Substitutions in a minibinder against Diaphorina citri Cdc37-like

The target was the Hsp90 co-chaperone Cdc37-like from Diaphorina citri.

Target sequence: MTEKNSGKTDMEENLICDLGPSDKDKSPNELGTEMDVTLEDKIKEFGLLGDMKATEEFLLNNTDFIHESTALALLKWCTALSDDPENVESFDRVSTQCLYILYLLDLARQVDIEPIYCVTPFFARISEPEFHEMFEKEIIPFRSRLQNSSWDEVIGEH

Starting binder sequence: VPRKSRKERVIEWIENDFDEEDFPLLFKLAILSRLGGDSPETRREYREALREFRERRARRRRRR

Co-folded model of the target and the binder:
């Protein structure tokens, strides 16, 4: 009677993902400070997403990502990118992603629900051609405002 | 329970009644509150956009 035949030895490979080197800097117990770093890493990932479907999936998998601090961080990043002509593609990406967050925050505020519930219907709406064109129209003046913000530092040098 | 939750009613409104002319108003609300500064002109623009956004939403909720 031998039922101890484990036919799935590959399944015993833990999904811990600790196969790599054991860096001494990883400490899950420091969530207070690590949360700020972890959020910063997620913001960098989000800001560089290149398509609307990936954006929606990211937001649905990170349900507490849509808040004012995220918007502020994306705004600061866009503004920093606007000063450097070599960063045009990144600036276009991050400013687009920032505007999604700003729209979701204010839509949610106006209809009085949590932003996460606006995600699916909002992206369904802007996927339609007429709505997508309105979004593309609004991003142009948005980018102009970001570029003017960078200008204030130069003018202040008198 | 067969009643629609508040969330479901809002989702339906976004999917069915939010239209492309609401985007400029939403843009102003989002941008002026964060990038417009503290000037009286900015506050006035924000209030006007807010009023119009709410009026459009109220009109569309009546057209069932």
């Amino acid at each position: 009677m031998t039922e101890k035949n484990s036919g799935k030895t590959d399944m015993e490979e833990n999904l811990i993902c600790d196969l790599g080197p054991s860096d001494k800097d990883k400490s899950p117990n420091e969530l207070g400070t690590e949360m700020d770093v972890t959020l910063e890493d997620k913001i960098k990932e989000f800001g560089l997403l290149g398509d609307m479907k990936a954006t929606e999936e990211f937001l649905l998998n990170n349900t507490d990502f849509i808040h004012e601090s995220t918007a502020l961080a994306l705004l600061k990043w866009c503004t920093a990118l606007s000063d450097d002509p070599e960063n045009v593609e990144s600036f276009d990406r991050v400013s687009t992603q920032c505007l999604y967050i700003l729209y979701l925050l204010d839509l949610a505020r106006q209809v009085d629900i949590e932003p996460i519930y606006c995600v699916t219907p909002f992206f369904a709406r802007i996927s339609e051609p007429e709505f997508h064109e309105m979004f593309e129209k609004e991003i142009i003046p948005f980018r102009s405002r970001l570029q003017n913000s960078s200008w204030d530092e130069v003018i202040g040098e008198h | 329970v067969p009643r629609k939750s508040r969330k479901e009613r809002v989702i339906e409104w976004i999917e069915n009644d939010f239209d492309e002319e609401d985007f400029p108003l939403l843009f102003k609300l989002a941008i002026l509150s964060r990038l417009g500064g503290d000037s009286p002109e900015t506050r006035r623009e924000y209030r006007e956009a807010l009023r119009e956004f709410r009026e459009r939403r109220a009109r569309r909720r009546r057209r069932r």

All structures and binding effects described here were inferred by computation, not observed.

1. The first candidate carried K7R, in the binder's first helix, where Lys7 lay against target Tyr117. Introduced into this binder, K7R was a predicted improvement for binding, and it entered the parent sequence. Arg7 kept the packing and added a hydrogen bond to Tyr117, plausibly through the reach of its guanidinium group. The backbone at binder Ala30 and Leu35 also gained hydrogen bonds, to target Asp106 and Arg145, so the benefit may not have been purely local.

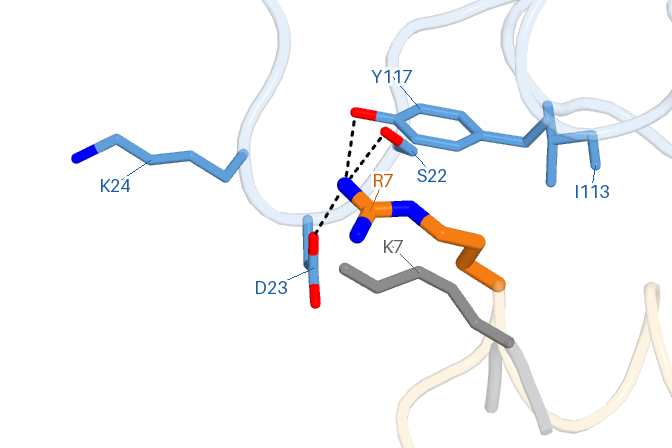
K7R near target Ile113 and Tyr117, with the old side chain in gray, the new one in orange and target residues in blue. Here and below, any dashes link polar atoms that lie close in one sampled model; the text goes by what most predictions agree on, which may be fewer bonds.

2. F18Q altered the loop after the first helix, where Phe18 touched target Phe131 and its backbone hydrogen-bonded to target Arg125. With F18Q in the sequence, predicted affinity was much lower, and no reliable complex emerged. Glutamine offers the same backbone, so the missing aromatic ring was the likelier cause.

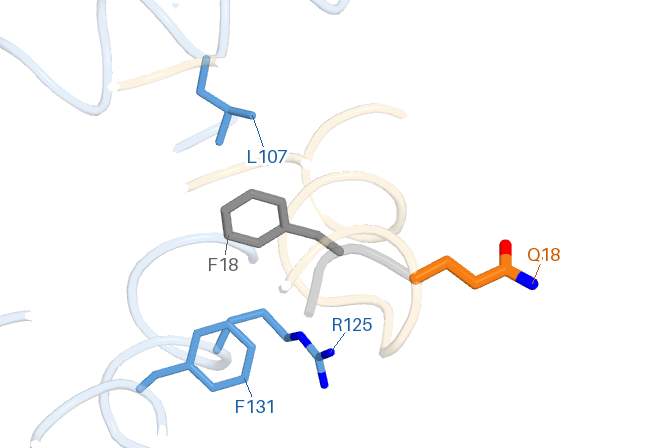
F18Q with target Leu107, Arg125 and Phe131.

3. In the second helix, F27E replaced a ring seated among target Leu99, Tyr103, Glu138 and Phe142. The change badly hurt modelled binding, leaving the binder's placement uncertain. A carboxylate is probably costly to bury in this largely hydrophobic site, particularly beside Glu138.

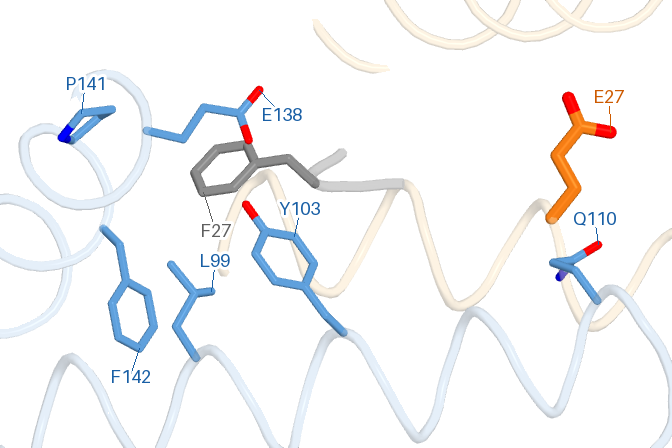
F27E among target Leu99, Tyr103, Glu138 and Phe142.

4. Y46F removed a hydroxyl from the third helix, at a residue with no persistent target contact. Binding was expected to decrease sharply relative to the parent sequence, and the docking became unreliable. The contacts did not explain this, though the hydroxyl may have supported the binder's own fold.

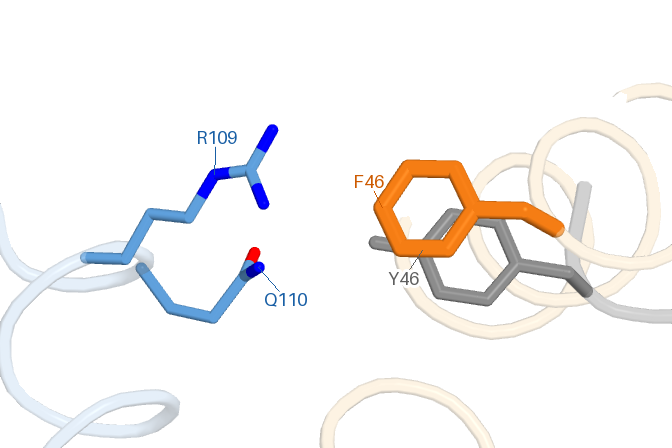
Y46F with target Arg109 and Gln110.

5. This candidate paired E20D with A30Y in the second helix. Glu20 touched target Phe131 and the like-charged Glu130, while Ala30 sat against target Leu102 and Asp106. The pair seemed strongly unfavorable to predicted binding and gave no convincing complex. Tyrosine may have been too bulky for alanine's space, but the shortened acid at position 20 could also have contributed.

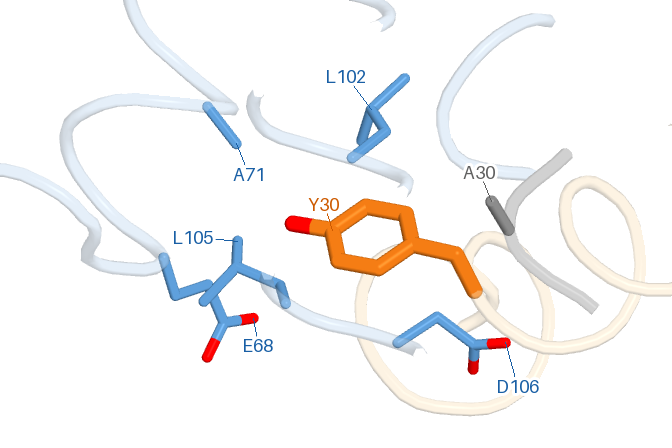
A30Y near target Leu102, Leu105 and Asp106.

6. I14E fell in the first helix, where Ile14 nestled against target Leu107, Cys118 and Pro121, with a backbone hydrogen bond to Arg125. It was a large setback for computed binding, with no dependable arrangement of the chains. That nonpolar patch presumably offered too little to compensate a buried charge.

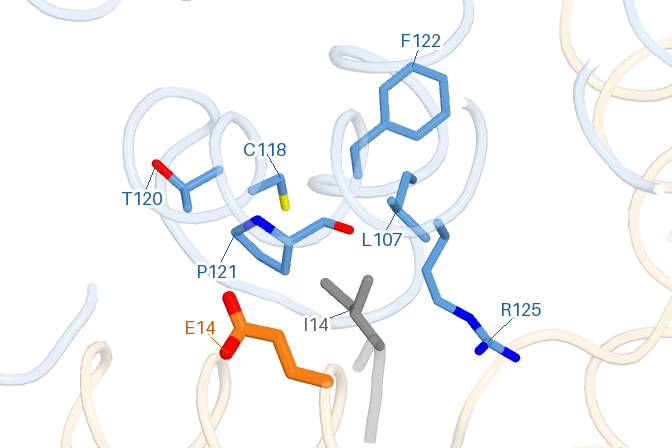
I14E with target Leu107, Cys118, Pro121 and Arg125.

7. Next came E15F, at the neighboring residue, which rested on target Pro121 and hydrogen-bonded through its backbone to Arg125. Once it was in the sequence, predicted affinity fell steeply and the binding mode was unresolved. Glutamate may suit this spot because it is polar and complements the nearby arginine, although no salt bridge had been modelled.

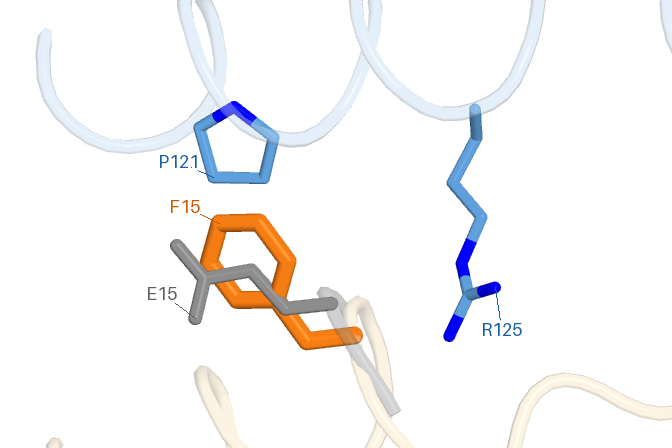
E15F beside target Pro121 and Arg125.

8. F27Y was combined with R54G. Phe27 filled the site around target Leu99, Tyr103, Glu138 and Phe142, and Arg54, in the third helix, hydrogen-bonded to target Gln110. Together they hurt predicted binding severely, and no trustworthy complex formed. The added hydroxyl may have fitted poorly, while glycine removed a hydrogen-bonding side chain and could have loosened the helix. The effects could not be separated.

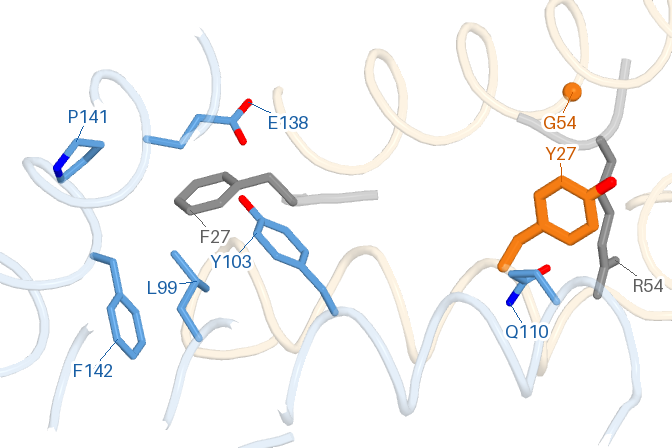
F27Y and R54G with target Leu99, Tyr103, Gln110 and Phe142.

9. I31E changed a second-helix residue in contact with target Phe142 and Arg145. Binding was expected to drop far below that of the parent sequence, with the binder no longer reliably positioned. Any attraction to Arg145 apparently failed to repay the loss of hydrophobic packing on Phe142.

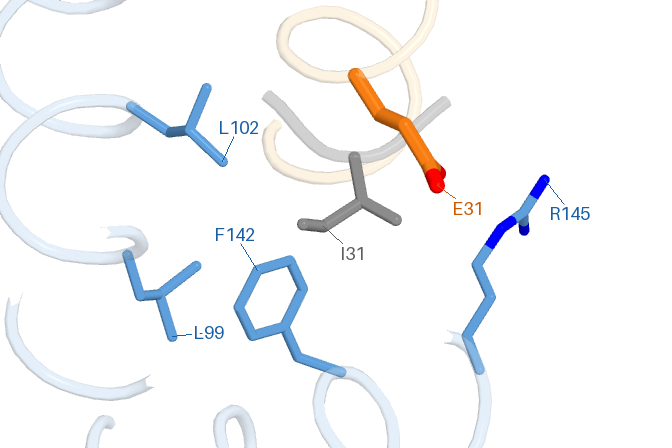
I31E near target Phe142 and Arg145.

10. E15G came with L26M. Glu15 lay by target Pro121 and Arg125, and Leu26, in the second helix, met target Tyr103, Asp106 and Leu107. The combination appeared highly unfavorable to computed binding, yielding no settled interface. Glycine could have destabilized the first helix, and flexible methionine may have fitted less snugly than branched leucine, but neither was tested alone.

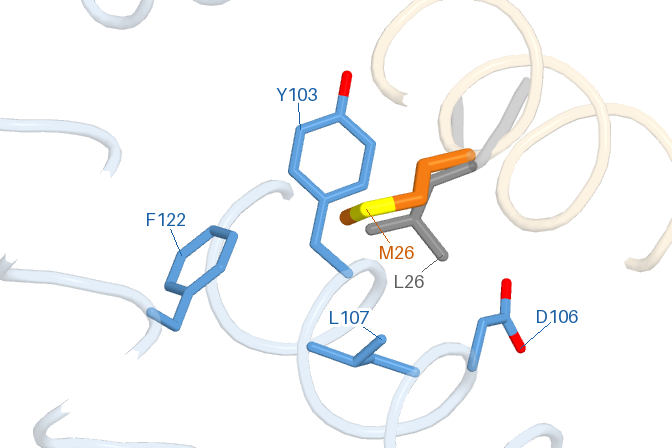
L26M with target Tyr103, Asp106 and Leu107.

11. This candidate joined S5M, at a loop residue with no lasting target contact, to R57K in the third helix. Arg57 touched target Val111 and hydrogen-bonded to the backbone of Gln110. The pair was a major predicted setback for binding, and the docking was ambiguous. Lysine might not reproduce arginine's geometry, but so large an effect was hard to explain from the contacts.

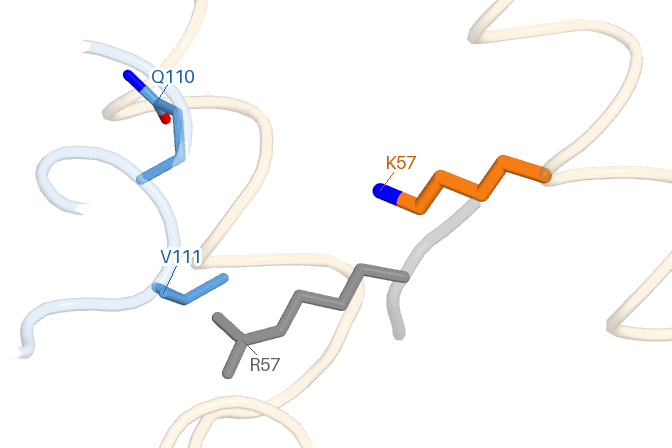
R57K beside target Gln110 and Val111.

12. F18A returned to the loop residue that met target Phe131 and Arg125. With alanine there, modelled affinity was far lower, again without a credible complex. Since neither a polar nor a small nonpolar replacement served, the large ring probably mattered, either for packing or for holding the loop backbone toward Arg125.

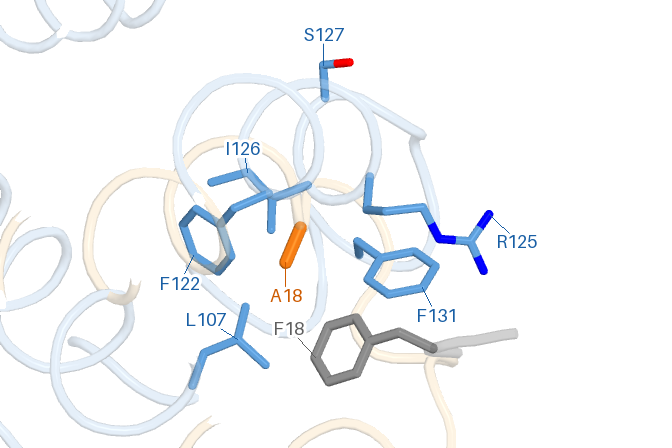
F18A with target Arg125, Ile126 and Phe131.

13. F23K and R34A altered opposite ends of the second helix. Phe23 was surrounded by target Tyr103, Phe122, Ile126, Met134, Phe135 and Glu138. Arg34 formed salt bridges with target Glu68 and Asp106 and touched Leu102, despite the nearby positive charge of Arg109. The double change greatly hurt predicted binding, and no clear binding mode survived. Either a charge in the hydrophobic pocket or the loss of the salt bridges could have sufficed.

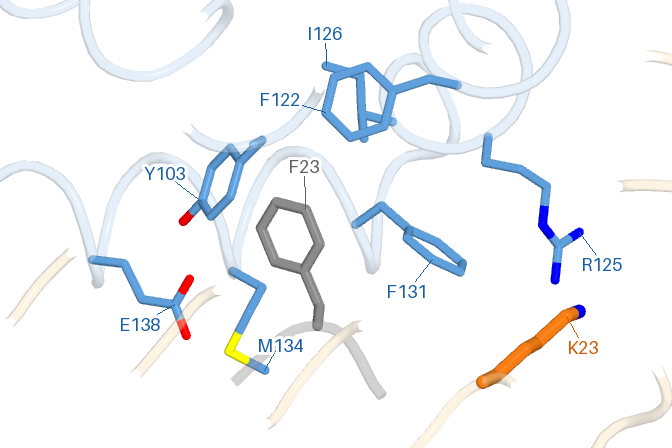
F23K among target Tyr103, Phe122, Ile126 and Met134.

14. R7N was tried with D38Y. Arg7 packed against and hydrogen-bonded to target Tyr117, whereas Asp38, in the loop after the second helix, had no consistent partner. Binding was expected to stay about level with the parent sequence, which was retained. Asn7 touched target Ile113 instead, Tyr38 grazed target Glu153 and Gly156, and binder Arg57 lost its hydrogen bond to Gln110. The Tyr117 interaction thus looked dispensable, though the new contacts may have offset its loss.

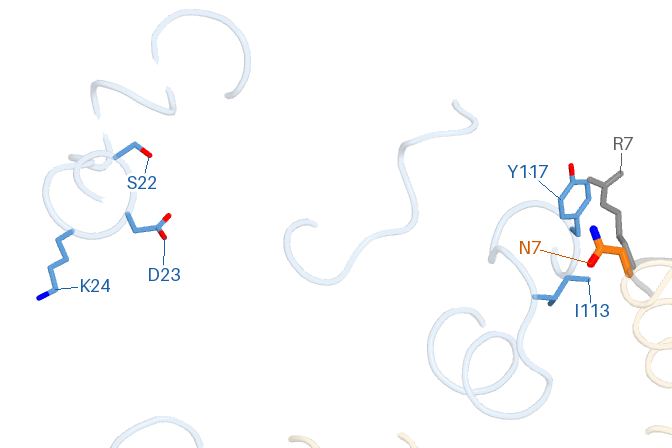
R7N near target Ile113 and Tyr117.

15. L26M reappeared, now with L29E in the same helix. Leu26 contacted target Tyr103, Asp106 and Leu107, and Leu29 leaned on target Gln110. These substitutions seemed very unfavorable to modelled binding, and the complex was poorly defined. Methionine had now appeared in both this pair and the one with E15G, making it suspect, although Glu29 also brought a negative charge toward Asp106.

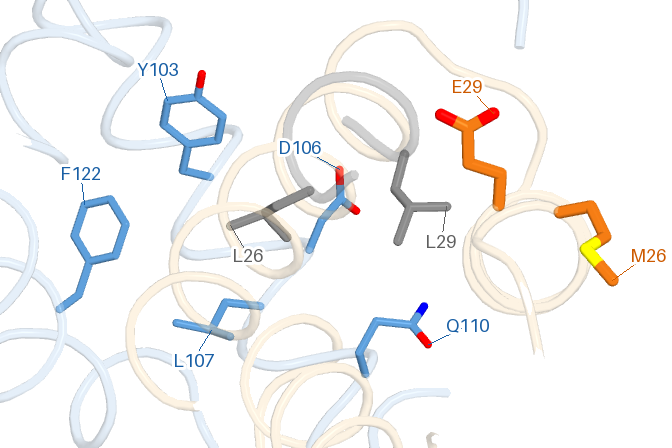
L26M and L29E with target Tyr103, Asp106, Leu107 and Gln110.

16. P24K replaced a proline early in the second helix that touched target Met134. It was a predicted improvement for binding and was carried forward alongside K7R. Lys24 still packed on Met134, and binder Glu20 now reached it too, while Ile14 lost contact with target Cys118 and Arg57 lost its hydrogen bond to Gln110. Removing proline may have relaxed the helix, and a positive charge may suit the region near target Glu138, though no salt bridge appeared.

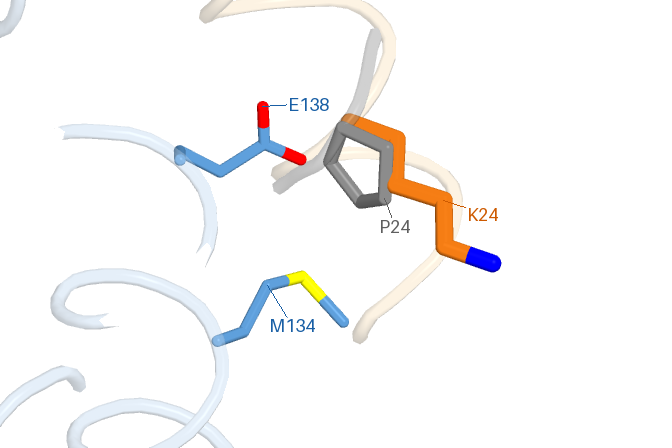
P24K beside target Met134 and Glu138.

17. F53L trimmed a third-helix residue lying over target Gln110. With F53L in place, predicted affinity was lower, and the substitution was dropped. Leu53 still touched Gln110 and binder Arg57 regained its hydrogen bond there, but binder Phe18 lost contact with target Phe131. The broader ring may have covered Gln110 better or braced the helical bundle.

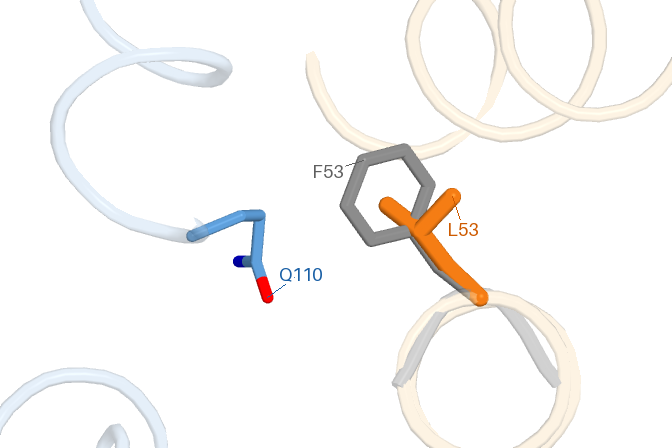
F53L against target Gln110.

18. A30I and S33G came together in the second helix. Ala30 touched target Leu102 and Asp106, with a backbone hydrogen bond to the latter, and Ser33 only brushed Asp106. The change helped computed binding, and both substitutions joined the parent sequence. Ile30 lacked the hydrogen bond but extended its packing to target Leu99 and Tyr103. Gly33 made no regular contact, and binder Leu29 left target Gln110. Isoleucine plausibly filled space that alanine had left empty and tyrosine may have overfilled, although its contribution was not isolated from glycine's.

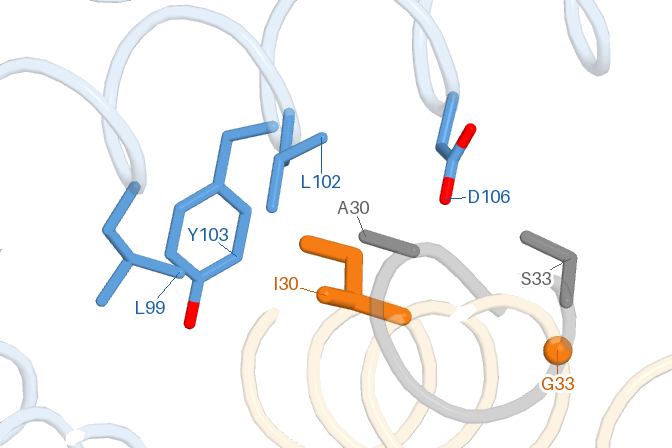
A30I and S33G with target Leu99, Leu102, Tyr103 and Asp106.

19. W13Y was paired with K24R. Trp13, in the first helix, rested on target Val111, and Lys24 on target Met134. Binding was expected to remain roughly level with the parent sequence, so neither was kept. Tyr13 preserved the Val111 contact, while Arg24 only skimmed Met134 and Glu138. Binder Ile14 recovered target Cys118, and Leu35 lost target Leu146. Both positions seemed tolerant of similar chemistry, unless opposing effects cancelled.

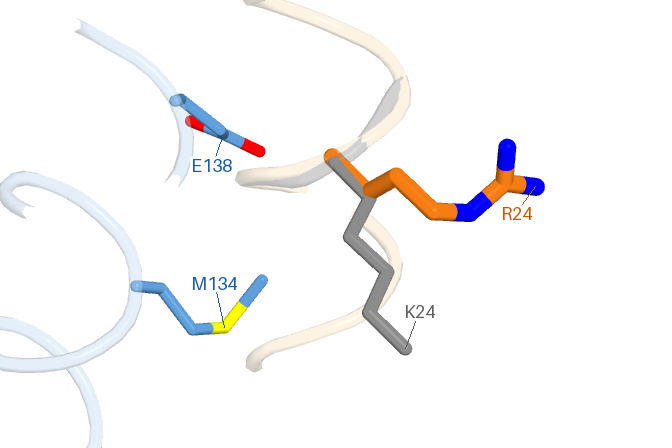
K24R near target Met134 and Glu138.

The best design carried K7R, P24K, A30I and S33G. It was predicted to bind far better than the starting binder, with a confidently modelled interface.

Final binder sequence: VPRKSRRERVIEWIENDFDEEDFKLLFKLIILGRLGGDSPETRREYREALREFRERRARRRRRR

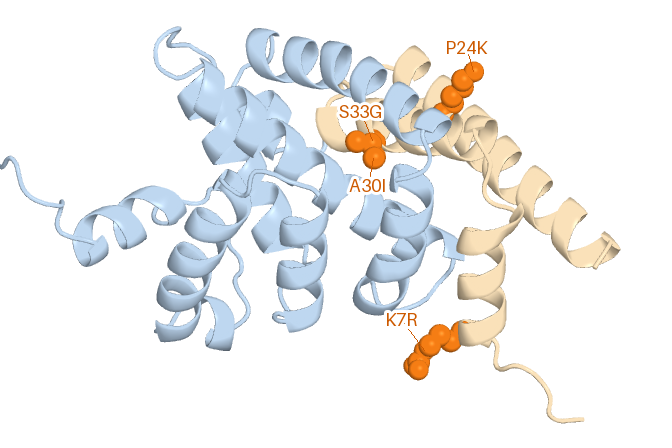
The final complex, with the target in pale blue, the binder in pale orange and side chains that differ from the start as orange spheres.

Against this target, the predictions favored a hydrophobic face centered on the binder's second helix. Phe23 and Phe27 supplied aromatic rings on either side of target Tyr103, Leu26 covered target Leu107, and Ile31 and Leu35 met target Phe142. Position 30 appeared to suit a medium-sized aliphatic side chain reaching target Leu99 and Leu102. Beyond this helix, the models preferred nonpolar Ile14 against target Leu107 and Pro121, a phenylalanine at 18 by target Phe131, and phenylalanine over leucine at 53.

Around that face, the favored designs kept polar and charged residues: Arg34 paired with target Glu68 and Asp106, Arg6 with target Asp112, and Arg54 with target Gln110, though none was tested alone. Glutamate was preferred at 15, lysine or arginine suited 24, and either tryptophan or tyrosine served at 13. Arginine did better than lysine at 7 but did not appear essential.

The predictions argued most clearly against acids at 14, 27 and 31, replacing the ring at 18, phenylalanine at 15, and removing the hydroxyl of Tyr46 despite its lack of steady target contact. Lysine at 23, methionine at 26 and tyrosine at 27 or 30 also warranted caution, but that evidence came only from paired substitutions.